The starting design was an 85-residue minibinder that laid its first helix across the target, a bacterial thioredoxin-dependent peroxiredoxin, while its second helix made a few contacts alongside. All structures here were modelled, and every effect on binding was a computer's judgment of the modelled interface rather than a measurement.

Target sequence: MKPRQKTPNLELNLINDTQWSLHKQEADSFTLLIFYRGLHCPVCKKQLESVKNHLDDLTERGIHVIGISMDTEKRAKKAGEEWDIDELPIGYELSRKTAEEWGLYFSEGISDKEPELFSEPGMFLVNSDGTLYFSSVQSMPFARPSIEDVIKAVDFIKDKDYPARGEA

Starting binder sequence: NRLERLERRLDRLERRANSAYYREIRAKRKFRKAAKAFAEDGDSGVTEAELLQAYERYLRTKRILRALASQVARLQRRIARLRAQ

A model of the two together, with the target as the first chain:
């Protein structure tokens, strides 16, 4: 999948017991997808706490954000409570097939604290028409884009009407 | 036909529910900030009336979201039953 192309379907249940669909989003600018590894991941905790602390900045820029994992409902709700991030939309039970369509990496668990299989991090900005604007995918828990950098980038993009790059 | 009409109605409800979610997030955060400011000593700039107004706005967005989520779920079940016929 390349920038300017239509993104795959993404439909999820959220920890607040509602449903969420990417291609039904009517964000004024972007939908920001944050795929994270799951409850076992402390780096993911820090990332999602940072996103929560910037929710007002995202909202004011017309951005719909969501955190997404392959975790079970129980584990995702536990993350919402323990990480104090229940203000974020958190989708769970991302299927392997869907994660593959988004180009995510997968890891097998290496300890009793990890699930047997889970997706590695990914971050995507999706235009209101459902086409891809930006993607960042990691094979490991580290070296993710910061939310501050994403917000600064969005400000530049909107100010300059900057086109999606990476389309060739 | 009846199924196509219900599917278009479901699509509209889903779009409204997805939008209402993010409005509820904003209202909840404004209320929590107002509550924190009101609880702090001194002249915070937030009155009891302003705190109650923020709370009522939050409750309204929560109610709207729950109503839309319930309507979506009911319509999904109806469509699923019709498709199974």
């Amino acid at each position: 999948m390349k920038p300017r192309q239509k993104t795959p379907n993404l439909e999820l249940n959220l920890i607040n017991d509602t449903q969420w669909s990417l291609h039904k989003q009517e964000a004024d600018s972007f939908t920001l997808l944050i795929f994270y590894r799951g409850l076992h991941c402390p780096v993911c905790k820090k990332q999602l706490e940072s996103v929560k602390n910037h929710l007002d900045d995202l909202t004011e820029r017309g951005i719909h954000v969501i955190g997404i994992s392959m975790d079970t409902e129980k584990r995702a709700k536990k993350a919402g409570e323990e990480w104090d991030i229940d203000e974020l939309p958190i989708g769970y039970e991302l299927s392997r097939k869907t994660a593959e369509e988004w180009g995510l990496y997968f890891s097998e668990g290496i300890s009793d604290k990890e699930p047997e299989l889970f997706s590695e991090p990914g971050m995507f900005l999706v235009n209101s028409d459902g086409t891809l604007y930006f993607s960042s995918v990691q094979s490991m828990p580290f070296a993710r884009p910061s939310i501050e950098d994403v917000i600064k980038a969005v400000d530049f993009i909107k100010d300059k009407d900057y086109p999606a790059r990476g389309e060739a | 036909n009846r199924l196509e009409r219900l599917e278009r109605r479901l699509d509209r409800l889903e779009r409204r529910a997805n939008s209402a979610y993010y409005r509820e997030i904003r209202a909840k955060r404004k209320f929590r900030k107002a509550a924190k400011a009101f609880a702090e000593d001194g002249d915070s700039g937030v009155t009891e009336a302003e705190l109650l107004q923020a709370y009522e706005r939050y409750l309204r967005t929560k109610r709207i979201l729950r109503a839309l989520a319930s309507q979506v779920a009911r319509l999904q079940r109806r469509i699923a039953r019709l498709r199974a016929q």

Early in the first helix, the binder's D11, E14 and R15 formed salt bridges with the target's K24 and E26. In the middle, its Y21, Y22 and I25 met a largely nonpolar patch around the target's P89. Farther along, its R29, R32 and K33 faced the target's acidic D56 and E87. Each round made substitutions in the best binder so far, the reference, and was compared with it.

Round 1 combined N18->S, Y22->H and R26->Q on the first helix. N18 had hydrogen-bonded to the target's Q25 and S21 backbone, Y22 had engaged the target's W20, H64, V65 and P89, and R26 had rested against target T59. The predicted effect was negative. Serine kept only the Q25 bond, histidine kept only H64, and glutamine hardly reached T59. All three side chains were shorter, and the lost reach may have mattered, though their shares could not be separated.

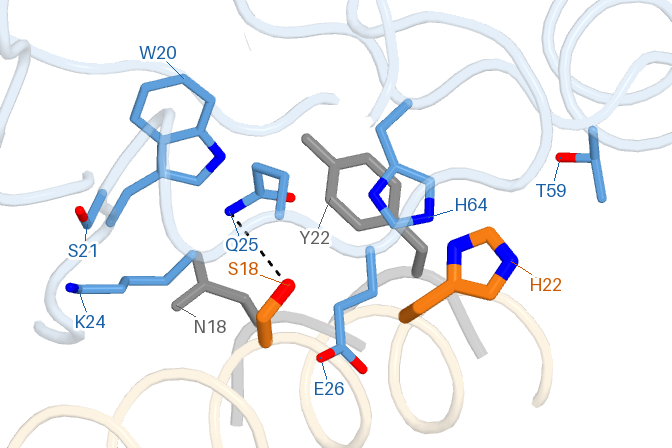
Binder substitutions Y22->H and N18->S near target W20, S21, Q25 and H64, with old side chains in gray, new ones in orange and target residues in blue. The close-ups each come from a single predicted structure, whose polar contacts are dashed; the text follows the consensus of the predictions, so the two can differ.

Round 2 brought together R15->Q, K28->M and, on the second helix, Q76->D. R15 had paired with target E26 and leaned on K24, K28 had touched target E87, and Q76 had hydrogen-bonded to target Q19. Here the predicted effect was negative. Methionine still touched E87, but glutamine lost E26 and aspartate only grazed Q19. Giving up the salt bridge and the hydrogen bond was a plausible cause.

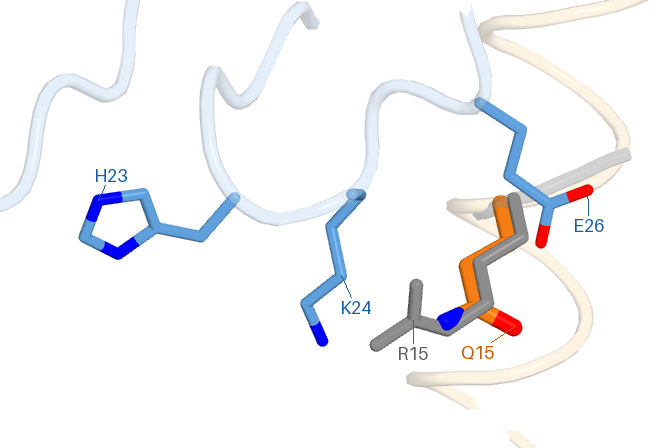
Binder substitution R15->Q beside target H23, K24 and E26.

Round 3 paired N18->T with K28->Y, replacing the asparagine that bonded to target S21 and Q25 and the lysine beside target E87. The predicted effect was strongly negative. The binder could no longer be placed reliably on the target, so there were no trustworthy contacts to explain the result or to implicate either substitution.

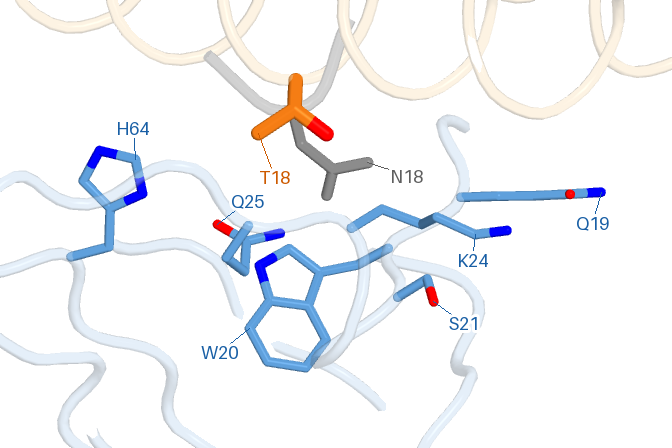
Binder substitution N18->T with target S21, K24 and Q25.

In round 4 the substitutions were R26->K and R29->H. R26 had lain against target T59, while R29 had touched target L55, bonded to the K52 backbone and formed salt bridges with D56 and E87. The pair had a positive predicted effect and entered the reference. Lysine stayed on T59, and histidine sat against L55 without the arginine's salt bridges. A compact ring may have suited that spot, but the contacts did not explain the gain, and neither change was tested alone.

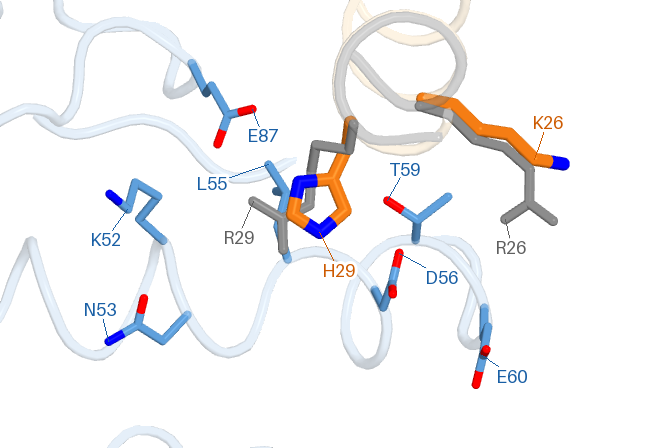
Binder substitutions R29->H and R26->K near target L55, D56, T59 and E87.

Round 5 tried N1->G and I25->V. N1, at the binder's tip, had no lasting contact with the target, whereas I25 now touched target L55 and P89. The predicted effect was neutral, and neither was kept. Glycine likewise made no steady contact, and valine reached both nonpolar partners despite being a carbon smaller. Binder R32 lost its salt bridge to target E87 at no evident net cost.

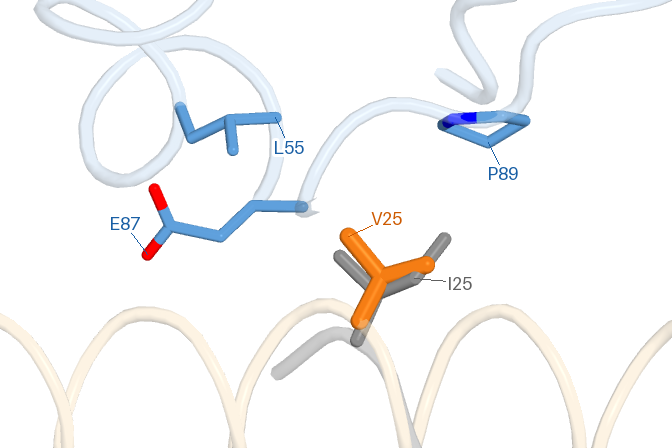
Binder substitution I25->V with target L55, E87 and P89.

Round 6 made one substitution, N18->Q, at the residue that hydrogen-bonded to the target's Q25 and S21 backbone. Its predicted effect was positive, and it joined the reference. Glutamine kept those bonds, added one to the backbone of target Q19 and lay against K24. The extra methylene probably let the amide reach more of this polar stretch. Other contacts shifted too: binder R15 gained a bond to the target's H23 backbone, while binder Q76 lost its bond to Q19.

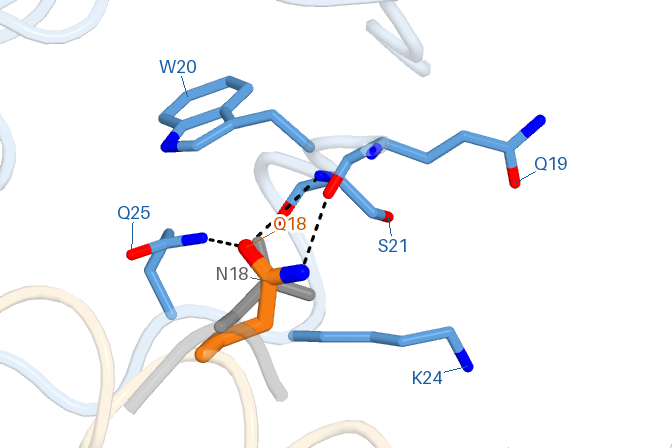
Binder substitution N18->Q among target Q19, S21, K24 and Q25.

Round 7 took I25->V by itself, again trimming the isoleucine that touched target L55 and P89. The predicted effect was negligible, so isoleucine stayed. Valine held both contacts, which suggested that the extra carbon contributed little.

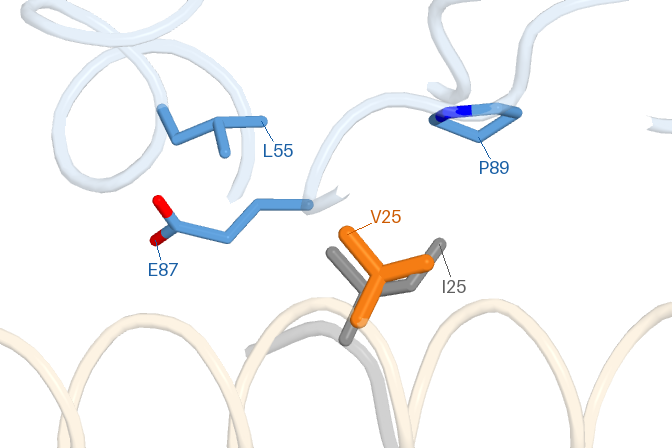
Binder substitution I25->V beside target L55 and P89.

Round 8 introduced E14->L, K26->L and H29->S. E14 had formed a salt bridge with target K24, K26 had touched target T59, and H29 had sat against target L55 and E87, hydrogen-bonding to the latter. Together they had a large negative predicted effect. The leucines still touched K24 and T59, but the salt bridge was gone. Serine bonded to target D56 and left L55 and E87, and binder R32 lost a salt bridge to target D86. Removing the ring at 29 may have contributed, although no substitution was isolated.

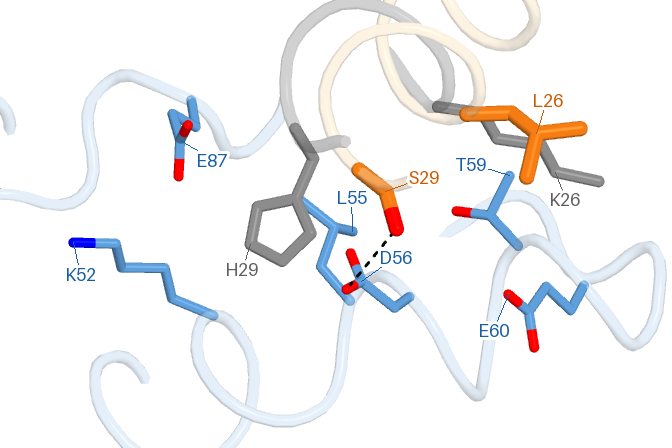
Binder substitutions H29->S and K26->L near target L55, D56, T59 and E87.

Round 9 tested R15->N alone. The arginine had bonded to the target's H23 backbone, lain along K24 and formed a salt bridge with E26. The predicted effect was sharply negative. Asparagine lost the bonds and scarcely reached K24 or E26. As glutamine had also lost E26 in round 2, this position appeared to need a long, positively charged side chain.

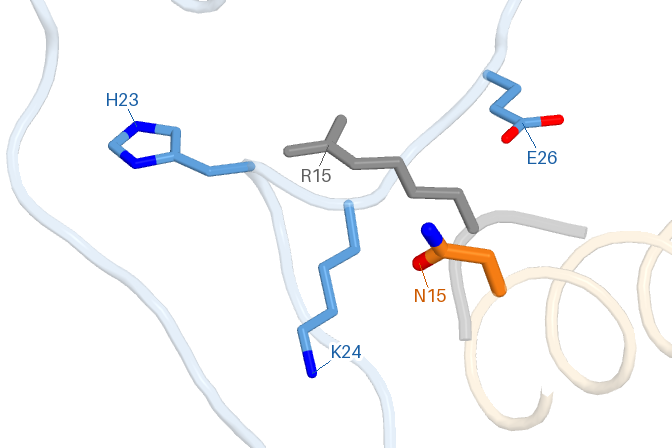
Binder substitution R15->N facing target H23, K24 and E26.

Round 10 turned to H29->Y, exchanging the ring that touched target L55 and hydrogen-bonded to E87. This had a negative predicted effect. Tyrosine kept L55 but met D56 instead of E87, and salt bridges from binder D11 to target K24 and from binder R32 to target D86 disappeared. The larger ring may have nudged the helix out of position, so aromatic character alone did not seem sufficient.

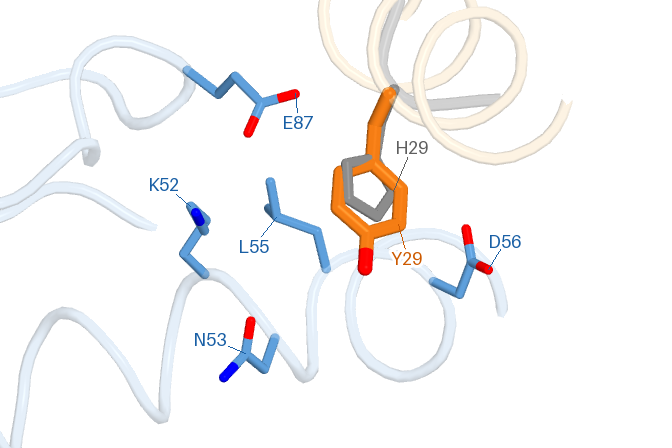
Binder substitution H29->Y with target L55, D56 and E87.

In round 11, R32->N replaced an arginine that formed salt bridges with target D86 and E87. The predicted effect was neither positive nor negative, and arginine remained. Asparagine offered just a hydrogen bond to E87. In contrast to position 15, the charge here seemed dispensable, perhaps because water weakens ion pairs at the edge of an interface.

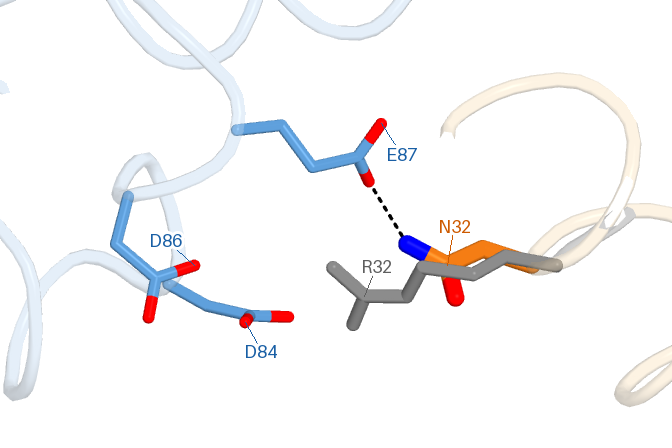
Binder substitution R32->N beside target D84, D86 and E87.

Round 12 combined Y21->L, I25->V and K30->R. Y21 had touched target L14 and P89 and hydrogen-bonded to N16, I25 had touched target L55 and P89, and K30 had paired with target E60. The predicted effect was positive, and all three were carried forward. Leucine and valine kept the nonpolar contacts, though the N16 bond went. Arginine paired with target D56 instead, and binder K28 gained a salt bridge to target D86. Smaller side chains may have let the helix settle better. Since valine alone had been neutral, the gain probably involved leucine, arginine or the combination.

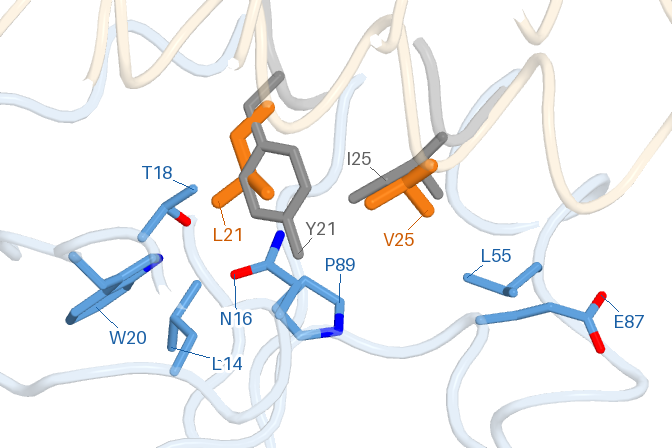
Binder substitutions Y21->L and I25->V around target L14, N16, L55 and P89.

Round 13 applied E14->F and V25->T, at the glutamate paired with target K24 and the valine touching target L55 and P89. On balance the predicted effect was neutral, and the reference stood. Phenylalanine gave up the salt bridge but spread over target Q19, W20, S21 and K24. Threonine lost P89, and binder Y22 traded its bonds to target W20 and V65 for one to the T59 backbone. Gains and losses may have cancelled.

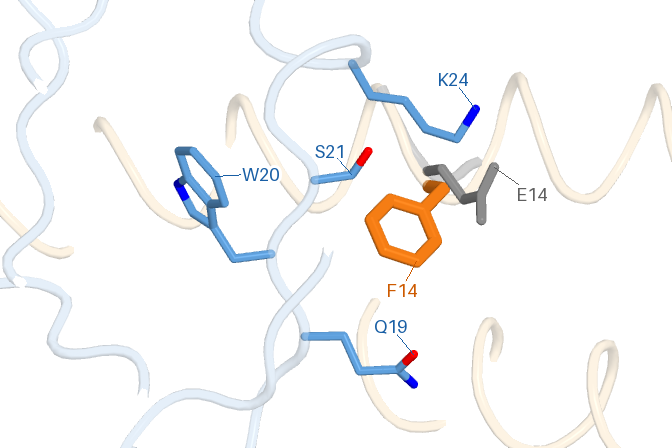
Binder substitution E14->F with target Q19, W20, S21 and K24.

Round 14 made L21->E, V25->Y and K26->H. L21 had touched target L14 and P89, V25 target L55 and P89, and K26 target T59. For this set the predicted effect was negative. Glutamate left the nonpolar patch and bonded to target T18. Tyrosine lost L55 and reached across target L14, N16, E87, L88 and P89, while histidine stayed on T59. Binder Y22 also lost its bond to target W20. Charge and bulk may have disturbed the central fit, despite tyrosine's wider contact.

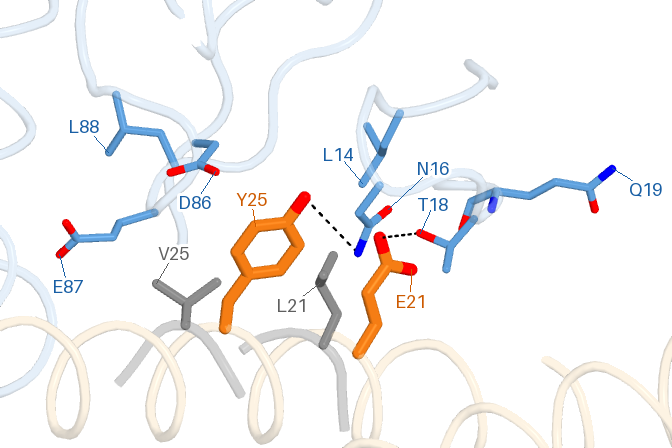
Binder substitutions V25->Y and L21->E near target L14, N16, T18, E87 and L88.

Round 15 examined S19->N, where the serine had only brushed target E26. The predicted effect was essentially nil, and serine was retained. Asparagine did hydrogen-bond to E26, but an exposed bond may gain little over the bonds to water that it replaces.

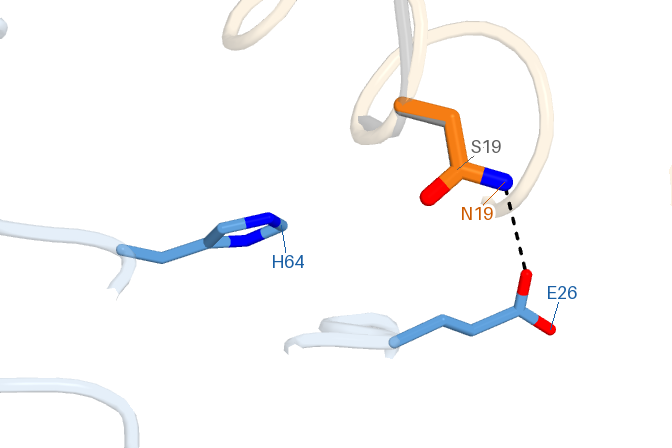
Binder substitution S19->N with target E26 and H64.

Round 16 joined Q18->H to K28->R. Q18 had bonded to the target's Q25 and the backbones of Q19 and S21, and K28 had paired with target D86 and touched E87. No clear effect was predicted, so neither was adopted. Histidine lost the Q19 bond but kept the others, and arginine bonded to the D86 backbone while staying against E87. Both appeared able to do much the same job as the residues they replaced.

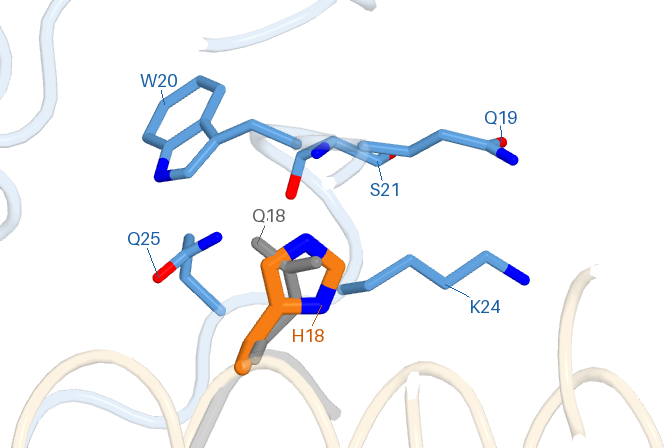
Binder substitution Q18->H among target Q19, W20, S21, K24 and Q25.

Round 17 tried D11->E, lengthening an aspartate that formed a salt bridge with target K24. Its predicted effect was neutral, and aspartate stayed. Glutamate touched K24 without the salt bridge, a loss perhaps cushioned by binder E14, which paired with the same lysine in the reference.

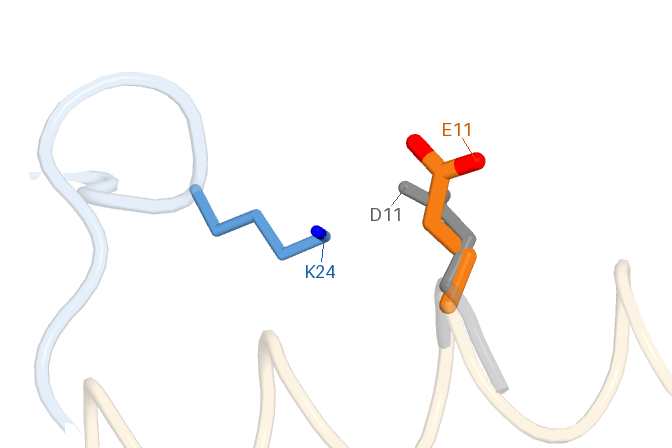
Binder substitution D11->E beside target K24.

The best design overall was the reference from round 12, carrying N18->Q, Y21->L, I25->V, R26->K, R29->H and K30->R. Its interface was modelled with confidence, and its predicted binding was far better than that of the starting design.

Final binder sequence: NRLERLERRLDRLERRAQSALYREVKAKHRFRKAAKAFAEDGDSGVTEAELLQAYERYLRTKRILRALASQVARLQRRIARLRAQ

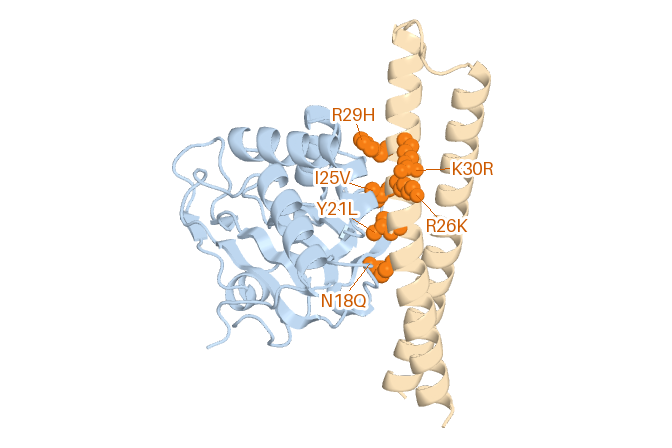
The whole final complex, with the target in pale blue, the binder in pale orange and the side chains that differ from the start as orange spheres.

For this target, the predictions favored a helix with polar anchors on either side of a compact nonpolar center. The clearest preferences in the binder were arginine at 15, reaching target E26, and glutamine at 18, bonding to the target's Q25 and nearby backbone. In the center they favored leucine at 21 and a small aliphatic residue at 25 against target L14, L55 and P89, with tyrosine retained at 22, although the evidence for 21 and 22 came only from combined changes. Histidine at 29 suited target L55 and E87, and basic residues at 28, 30, 32 and 33 faced the target's D56, D86 and E87. Positions 11, 19 and 32 tolerated the substitutions tried.

The predictions argued against a shorter, uncharged residue at 15 and tyrosine at 29. More tentatively, they disfavored serine or threonine at 18, serine at 29, and charge at 21 combined with bulk at 25.